Client: Which surface of the target does this nanobody cover?

Consultant: It covers a patch of strands and loops on a bacterial MazF family transcriptional regulator, where lysines and arginines lie among polar and hydrophobic side chains. Every structure and binding effect here comes from computation rather than measurement.

Client: The target sequence is MGTPAAGSVVLVPFPFSDLSQSKRRPAVVLAEAGRGDWILCQITSKAYADSRAVLLTDDDFECGSLRIESHARPAKLFTAHEGLFISEPGVLTAASLKRIRDTVVTVIQGKP

The starting nanobody is QVQLQESGGGLVQAGGSLRLSCATSTHLSSLYAVAWFRQAPGKEREFVAVLDIDEDSTDYANSVKNRFTISRDNAKNTVYLQMNSLKPEDTAVYYCAARTDYGDTKRASDYDNWGQGTQVTVSS

The two are predicted to dock like this:
Amino acid sequence: MGTPAAGSVVLVPFPFSDLSQSKRRPAVVLAEAGRGDWILCQITSKAYADSRAVLLTDDDFECGSLRIESHARPAKLFTAHEGLFISEPGVLTAASLKRIRDTVVTVIQGKP
Amino acid sequence: QVQLQESGGGLVQAGGSLRLSCATSTHLSSLYAVAWFRQAPGKEREFVAVLDIDEDSTDYANSVKNRFTISRDNAKNTVYLQMNSLKPEDTAVYYCAARTDYGDTKRASDYDNWGQGTQVTVSS
Repeated sequence: MGTPAAGSVVLVPFPFSDLSQSKRRPAVVLAEAGRGDWILCQITSKAYADSRAVLLTDDDFECGSLRIESHARPAKLFTAHEGLFISEPGVLTAASLKRIRDTVVTVIQGKP
Repeated sequence: QVQLQESGGGLVQAGGSLRLSCATSTHLSSLYAVAWFRQAPGKEREFVAVLDIDEDSTDYANSVKNRFTISRDNAKNTVYLQMNSLKPEDTAVYYCAARTDYGDTKRASDYDNWGQGTQVTVSS
């Protein structure tokens, strides 16, 4: 796996409580948090009732793919150390990353 | 790695009901999805229903929508397929499948964990 950067889509152990045969789920890297820690946004296969979910298709990837329509969940943020990143299925375009980041800012500001 | 065991198949008259069970060897919470597929003689295996474990949501093939219901019992590590208003065209071997990783939940080729199948026969 290459050096992580904002826009990287990575597989992480989720919910991060067990590193053995744990679930692997995708997330988009949003920002550095320092000392190898990163702020990430969870990705799910469905948006469900989340009006803030950001649709991701193959067109949103600069390289790689998740192979299915996916949804970044701007309200589902977490921090993780890069040592937990298992692999990197792809990298989002700058435009798609910006769209997710802008939505995260809206969520944090308490806007609908 | 994940072992699956189906039960509940049998012979039923058209319009009748059956409930299939799929017992898993692991906690359901460790899975990404559990799905039912079916195969009639001479046909390809087709998607029937899926339970997305992470999001606790369901989806169905159009041919069974509003007649079949997928559900689960976490305490028993078991997924169910309630089949109502059965038709002769529902006759098939029904297979339970499970996967642990993120991905497409409706394609049989994407599932690595399968049960041995249970026969459902709907007489006219």

Numbering runs sequentially along each chain, without an antibody scheme. How does a mutant with S29Y in CDR1 and D104P in CDR3 fare?

Consultant: S29 makes a backbone hydrogen bond to target K23, and D104 rests against target I68. The mutant is a much better predicted binder and becomes the baseline. Y29 only grazes target F16 and K23, while P104 lies against both R67 and I68. Proline may stiffen the loop and suit that hydrophobic neighbor, but this pair cannot separate the two contributions.

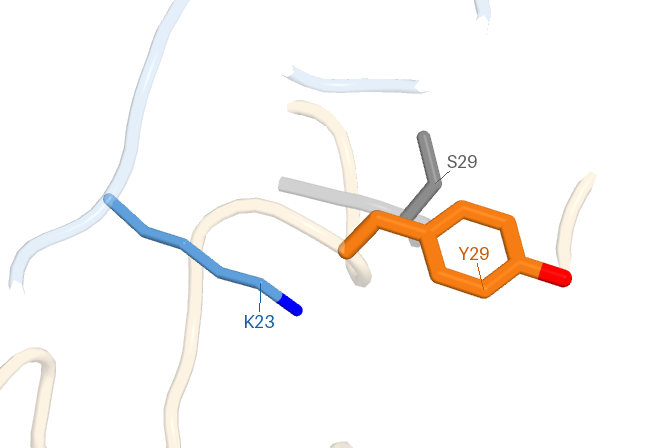
S29Y near target K23, with the old side chain gray, the new one orange and target residues blue. Each close-up shows one of several predicted models, with close polar atoms joined by dashes; some don't hold up in repeat predictions, and the text doesn't count them.

Client: What about T26Q in CDR1 with D101Y in CDR3?

Consultant: T26 brushes target Q21, and D101 forms a salt bridge with target R24. The modelled interface deteriorates, so the baseline stays. Q26 packs against Q21, but Y101 hardly reaches R24, and binder Y32 loses target R25 and S45. The missing charge pair is a plausible cause, though either substitution could contribute.

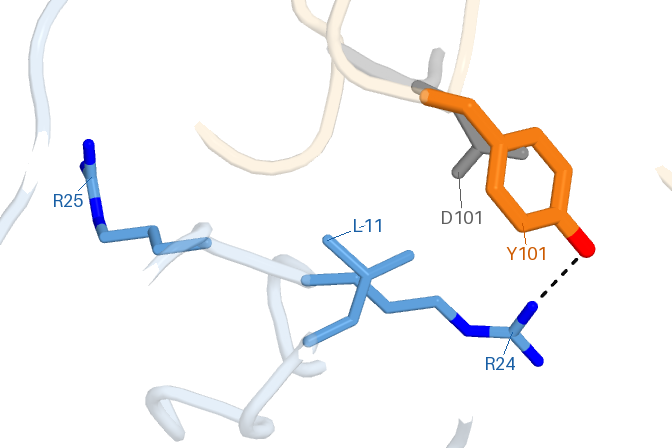
D101Y with target L11, R24 and R25.

Client: And R99D in CDR3?

Consultant: R99 sits close to another positive charge, target R67. The substitution is predicted to weaken binding greatly and is dropped. D99 finds no stable partner, and binder Y32 loses its hydrogen bond to target S45. Reversing the charge creates no salt bridge, and the contacts do not explain so large a loss.

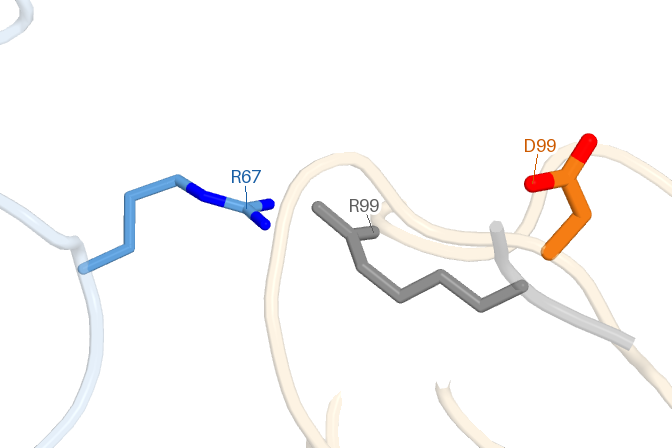
R99D beside target R67.

Client: What does E55M do in CDR2?

Consultant: In the baseline, E55 lies against target K46 and Y48, with a backbone hydrogen bond to Y48. Predicted binding is essentially unchanged, so E55 stays. M55 keeps those contacts and adds target T44, suggesting that a long, flexible side chain can serve here without a charge.

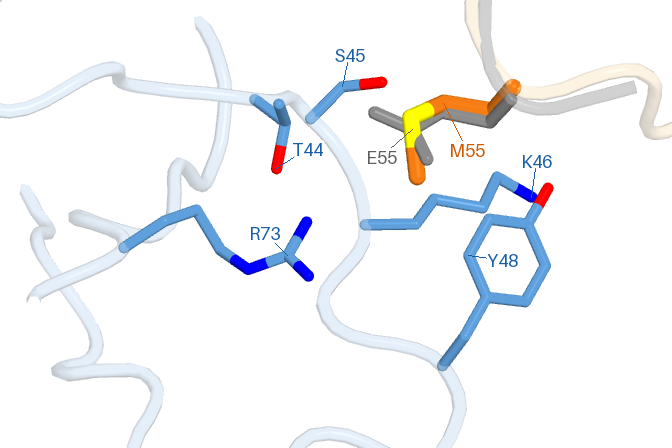
E55M among target T44, S45, K46, Y48 and R73.

Client: Suppose E55L is paired with H27W in CDR1?

Consultant: H27 lightly touches target F16, and E55 has the same contacts with K46 and Y48. This mutant is strongly disfavored by the calculation and is set aside. It cannot be placed reliably on the target, so its contacts are uncertain. Tryptophan's bulk or leucine's branching might be responsible.

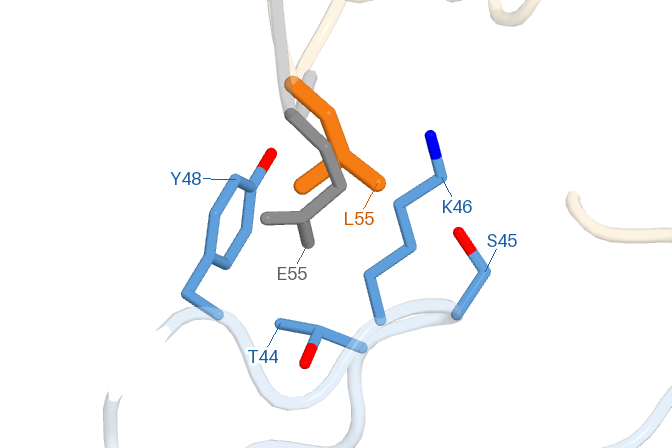
E55L with target T44, S45, K46 and Y48.

Client: How about S30I in CDR1 with G103D in CDR3?

Consultant: S30 sits against target F16, while G103 skims target L66 and I68. The pair is expected to be a weaker binder and is not kept. I30 contacts F16 and Q21, and D103 gains hydrogen bonds to target S45 and a salt bridge with K46. However, the nanobody shifts, and its L31 and Y32 lose target R25. The new bonds may come at the expense of the original fit.

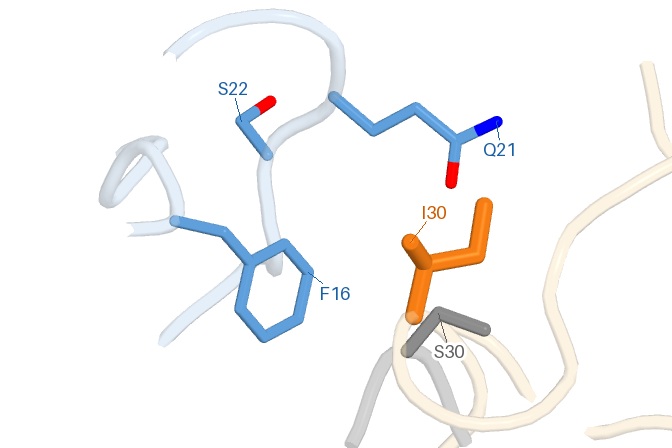
S30I near target F16, Q21 and S22.

Client: What happens with T58N in CDR2 and R99I?

Consultant: T58 has no lasting target contact, and R99 is near target R67. The calculation shows no real preference, and the baseline stands. Neither new side chain engages the target. Arginine therefore seems dispensable at 99, and the earlier penalty probably reflects something about aspartate, although T58N could mask an effect.

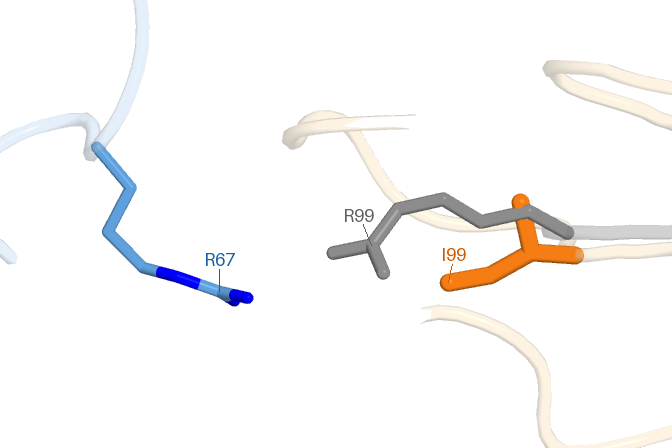
R99I beside target R67.

Client: And T100E in CDR3?

Consultant: T100 hydrogen bonds through its backbone to target R25. The modelled interface is about as good as before, so T100 remains. E100 keeps that bond and adds a salt bridge with target R24. Binder D101 already pairs with R24, which may leave little for another acid to gain.

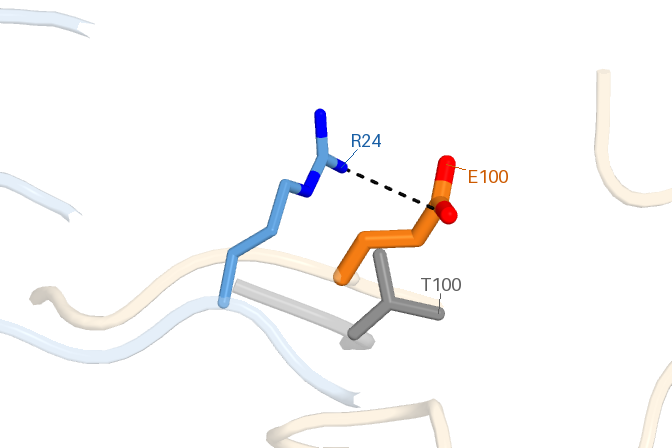
T100E next to target R24.

Client: What does S30I do by itself?

Consultant: It again replaces the serine resting on target F16. The mutant is a better predicted binder and takes over as the baseline. I30 lies against target Q21 and S22, while binder Y29 now packs against K23 and hydrogen bonds to the backbone of P15. The larger side chain seems to settle CDR1 onto the target. This also points to G103D as the liability in the earlier pair.

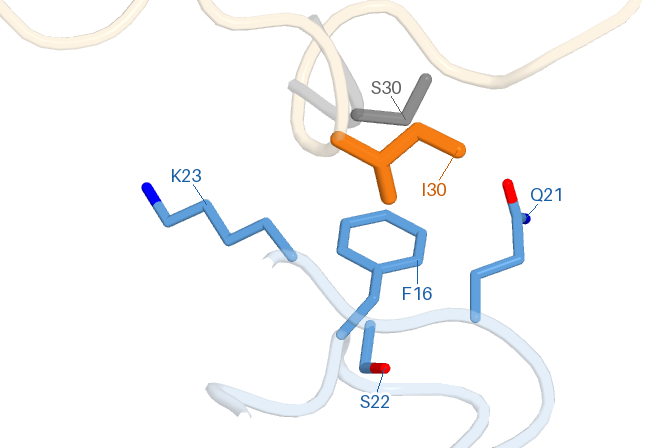
S30I with target F16, Q21, S22 and K23.

Client: What about D52E in CDR2?

Consultant: D52 only just reaches target S45. The substitution is predicted to strengthen binding and joins the baseline. E52 lightly contacts S45 and K46, and binder E55 now packs against S45. The extra methylene may bring the acid nearer the lysine, but such faint contacts explain little.

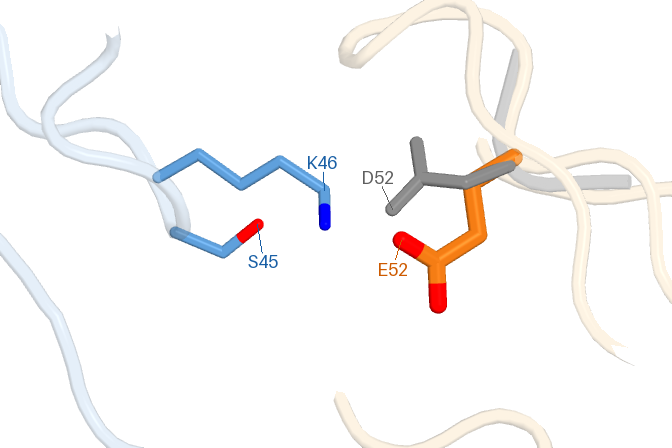
D52E near target S45 and K46.

Client: How does Y32N fare in CDR1?

Consultant: Y32 lies against target R25 and hydrogen bonds to target S45. The modelled interface deteriorates sharply, so the tyrosine stays. N32 holds no steady contact, and binder H27 and Y29 also lose packing. Asparagine presumably cannot replace the broad ring against the arginine, and the surrounding loop suffers.

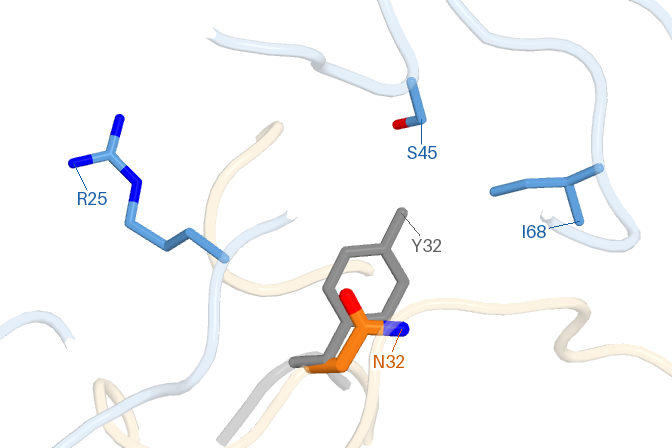
Y32N with target R25, S45 and I68.

Client: And I30R together with Y32V?

Consultant: I30 rests on target Q21 and S22, and Y32 on R25, with its bond to S45. This is a far poorer predicted binder, and neither substitution is kept. R30 merely brushes target S20, Q21 and K23, and V32 only grazes K23. Losing the ring again could account for this, though an arginine near K23 may add repulsion.

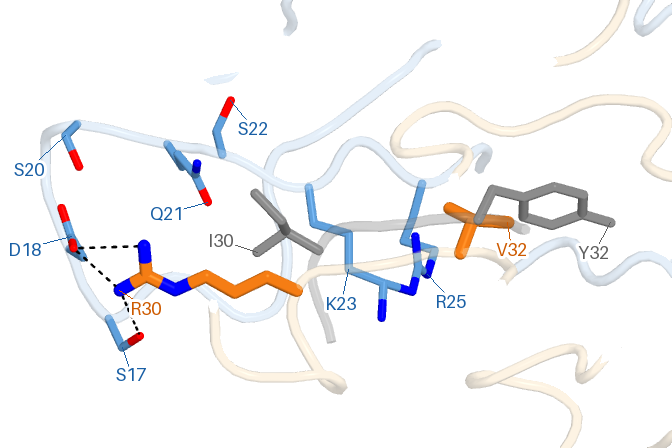
I30R and Y32V beside target S20, Q21, S22, K23 and R25.

Client: What if E55M is combined with R107G in CDR3?

Consultant: By now E55 hydrogen bonds to target S45 and Y48 and packs against S45 and K46, whereas R107 has no stable target contact. The mutant is favored by the calculation and becomes the baseline. M55 lies across target T44, K46 and Y48, with a backbone bond to Y48, and G107 stays out of contact. Binder E52 gains a hydrogen bond to S45 as Y32 loses its own. E55M was neutral earlier, so the gain could reflect its new surroundings, R107G, or both.

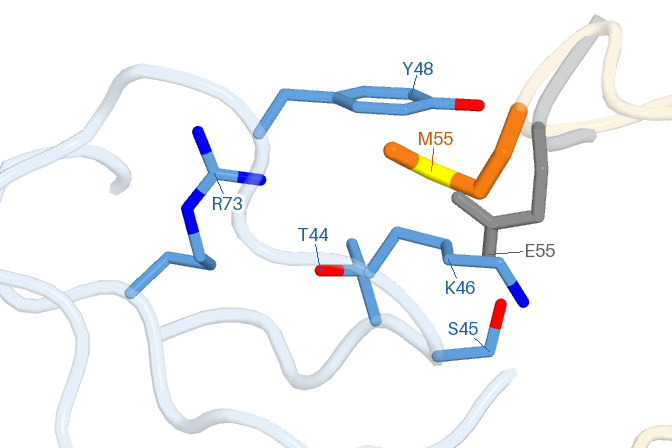
E55M among target T44, S45, K46, Y48 and R73.

Client: What is the effect of P104T?

Consultant: P104 sits against target R67 and I68. The mutant is expected to be a weaker binder, so proline is retained. T104 contacts only I68, and binder D110 loses a salt bridge with R67. The proline ring probably supplies both packing and a loop shape suited to that arginine.

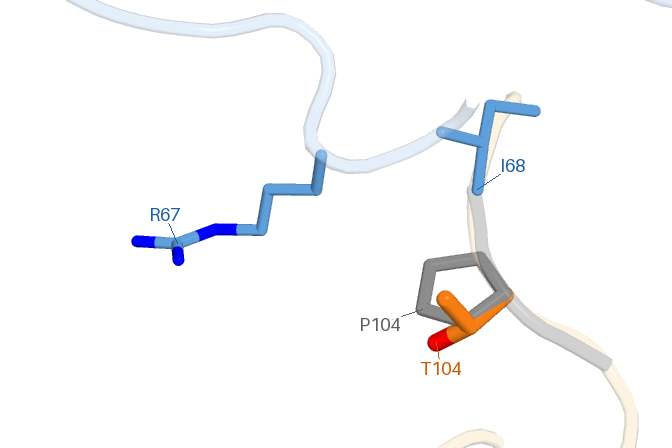
P104T beside target R67 and I68.

Client: And D54Q in CDR2?

Consultant: D54 forms salt bridges with target K23 and R25. The substitution is predicted to weaken binding severely and is discarded. Q54 touches both and hydrogen bonds to K23, but a neutral amide cannot pair with their charges, which is the likely cost. Binder Y29 also loses its hold on target P15 and K23.

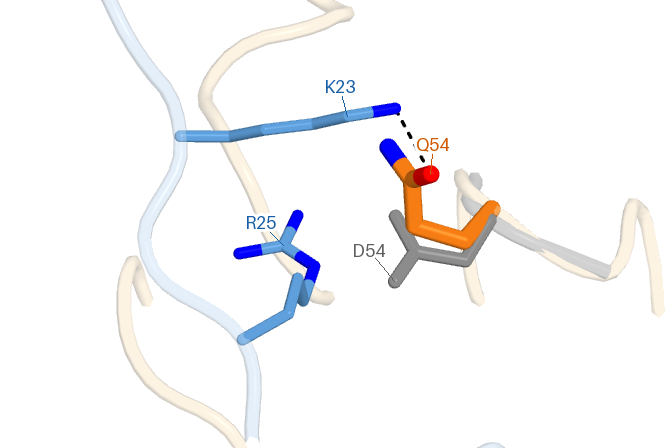
D54Q with target K23 and R25.

Client: What about Y29S, restoring the starting residue?

Consultant: Y29 now packs against target P15, F16 and K23 and hydrogen bonds to the backbone of P15. The mutant is a poorer predicted binder, so Y29 stays. S29 makes only glancing contact with target F16, K23 and R25. The tyrosine evidently contributes in this setting, probably by spanning a surface that serine cannot.

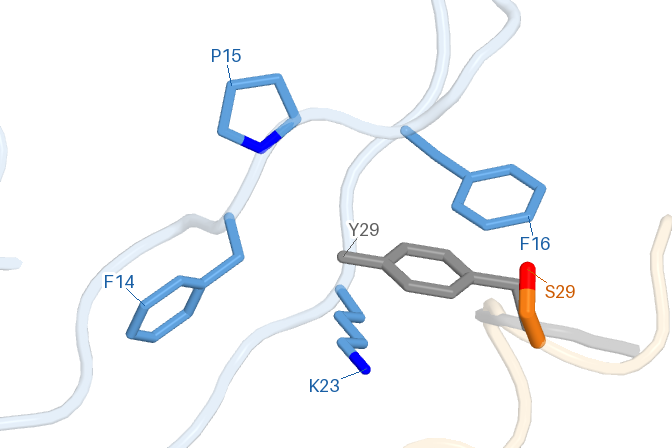
Y29S near target F14, P15, F16 and K23.

Client: Which design comes out best overall?

Consultant: The one carrying S29Y, S30I, D52E, E55M, D104P and R107G. It is a far better predicted binder than the start, with a confidently modelled interface. Its sequence is QVQLQESGGGLVQAGGSLRLSCATSTHLYILYAVAWFRQAPGKEREFVAVLEIDMDSTDYANSVKNRFTISRDNAKNTVYLQMNSLKPEDTAVYYCAARTDYGPTKGASDYDNWGQGTQVTVSS

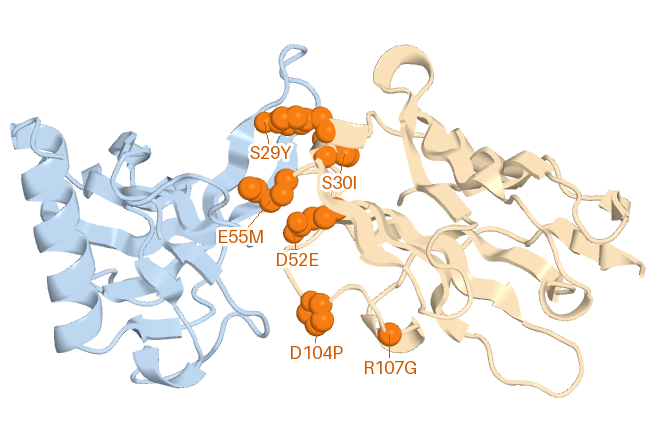
The final complex, with the target pale blue, the binder pale orange and side chains that differ from the start as orange spheres.

Client: So what does this target want from a binder?

Consultant: The predictions favor well-placed acids against its basic stretch: binder D54 pairing with target K23 and R25, and probably D101 with R24. They also favor aromatic rings in CDR1, with Y32 against target R25 and Y29 across P15, F16 and K23, supported by hydrophobic I30 at Q21 and S22.

In CDR2, the longer acid is preferred at 52, near target S45, while 55 accepts glutamate or methionine along K46 and Y48. In CDR3, proline suits 104, against target R67 and I68. Binder Y102 contacts target P26, T44, S45, L66, I68 and S70, though no substitution tests its importance.

The calculations argue against shrinking binder residue 29 or 32, neutralizing 54, placing aspartate at 99 or 103, and combining H27W with E55L. An added salt bridge is not enough in itself, and the favored designs preserve the binder's hold on target R25.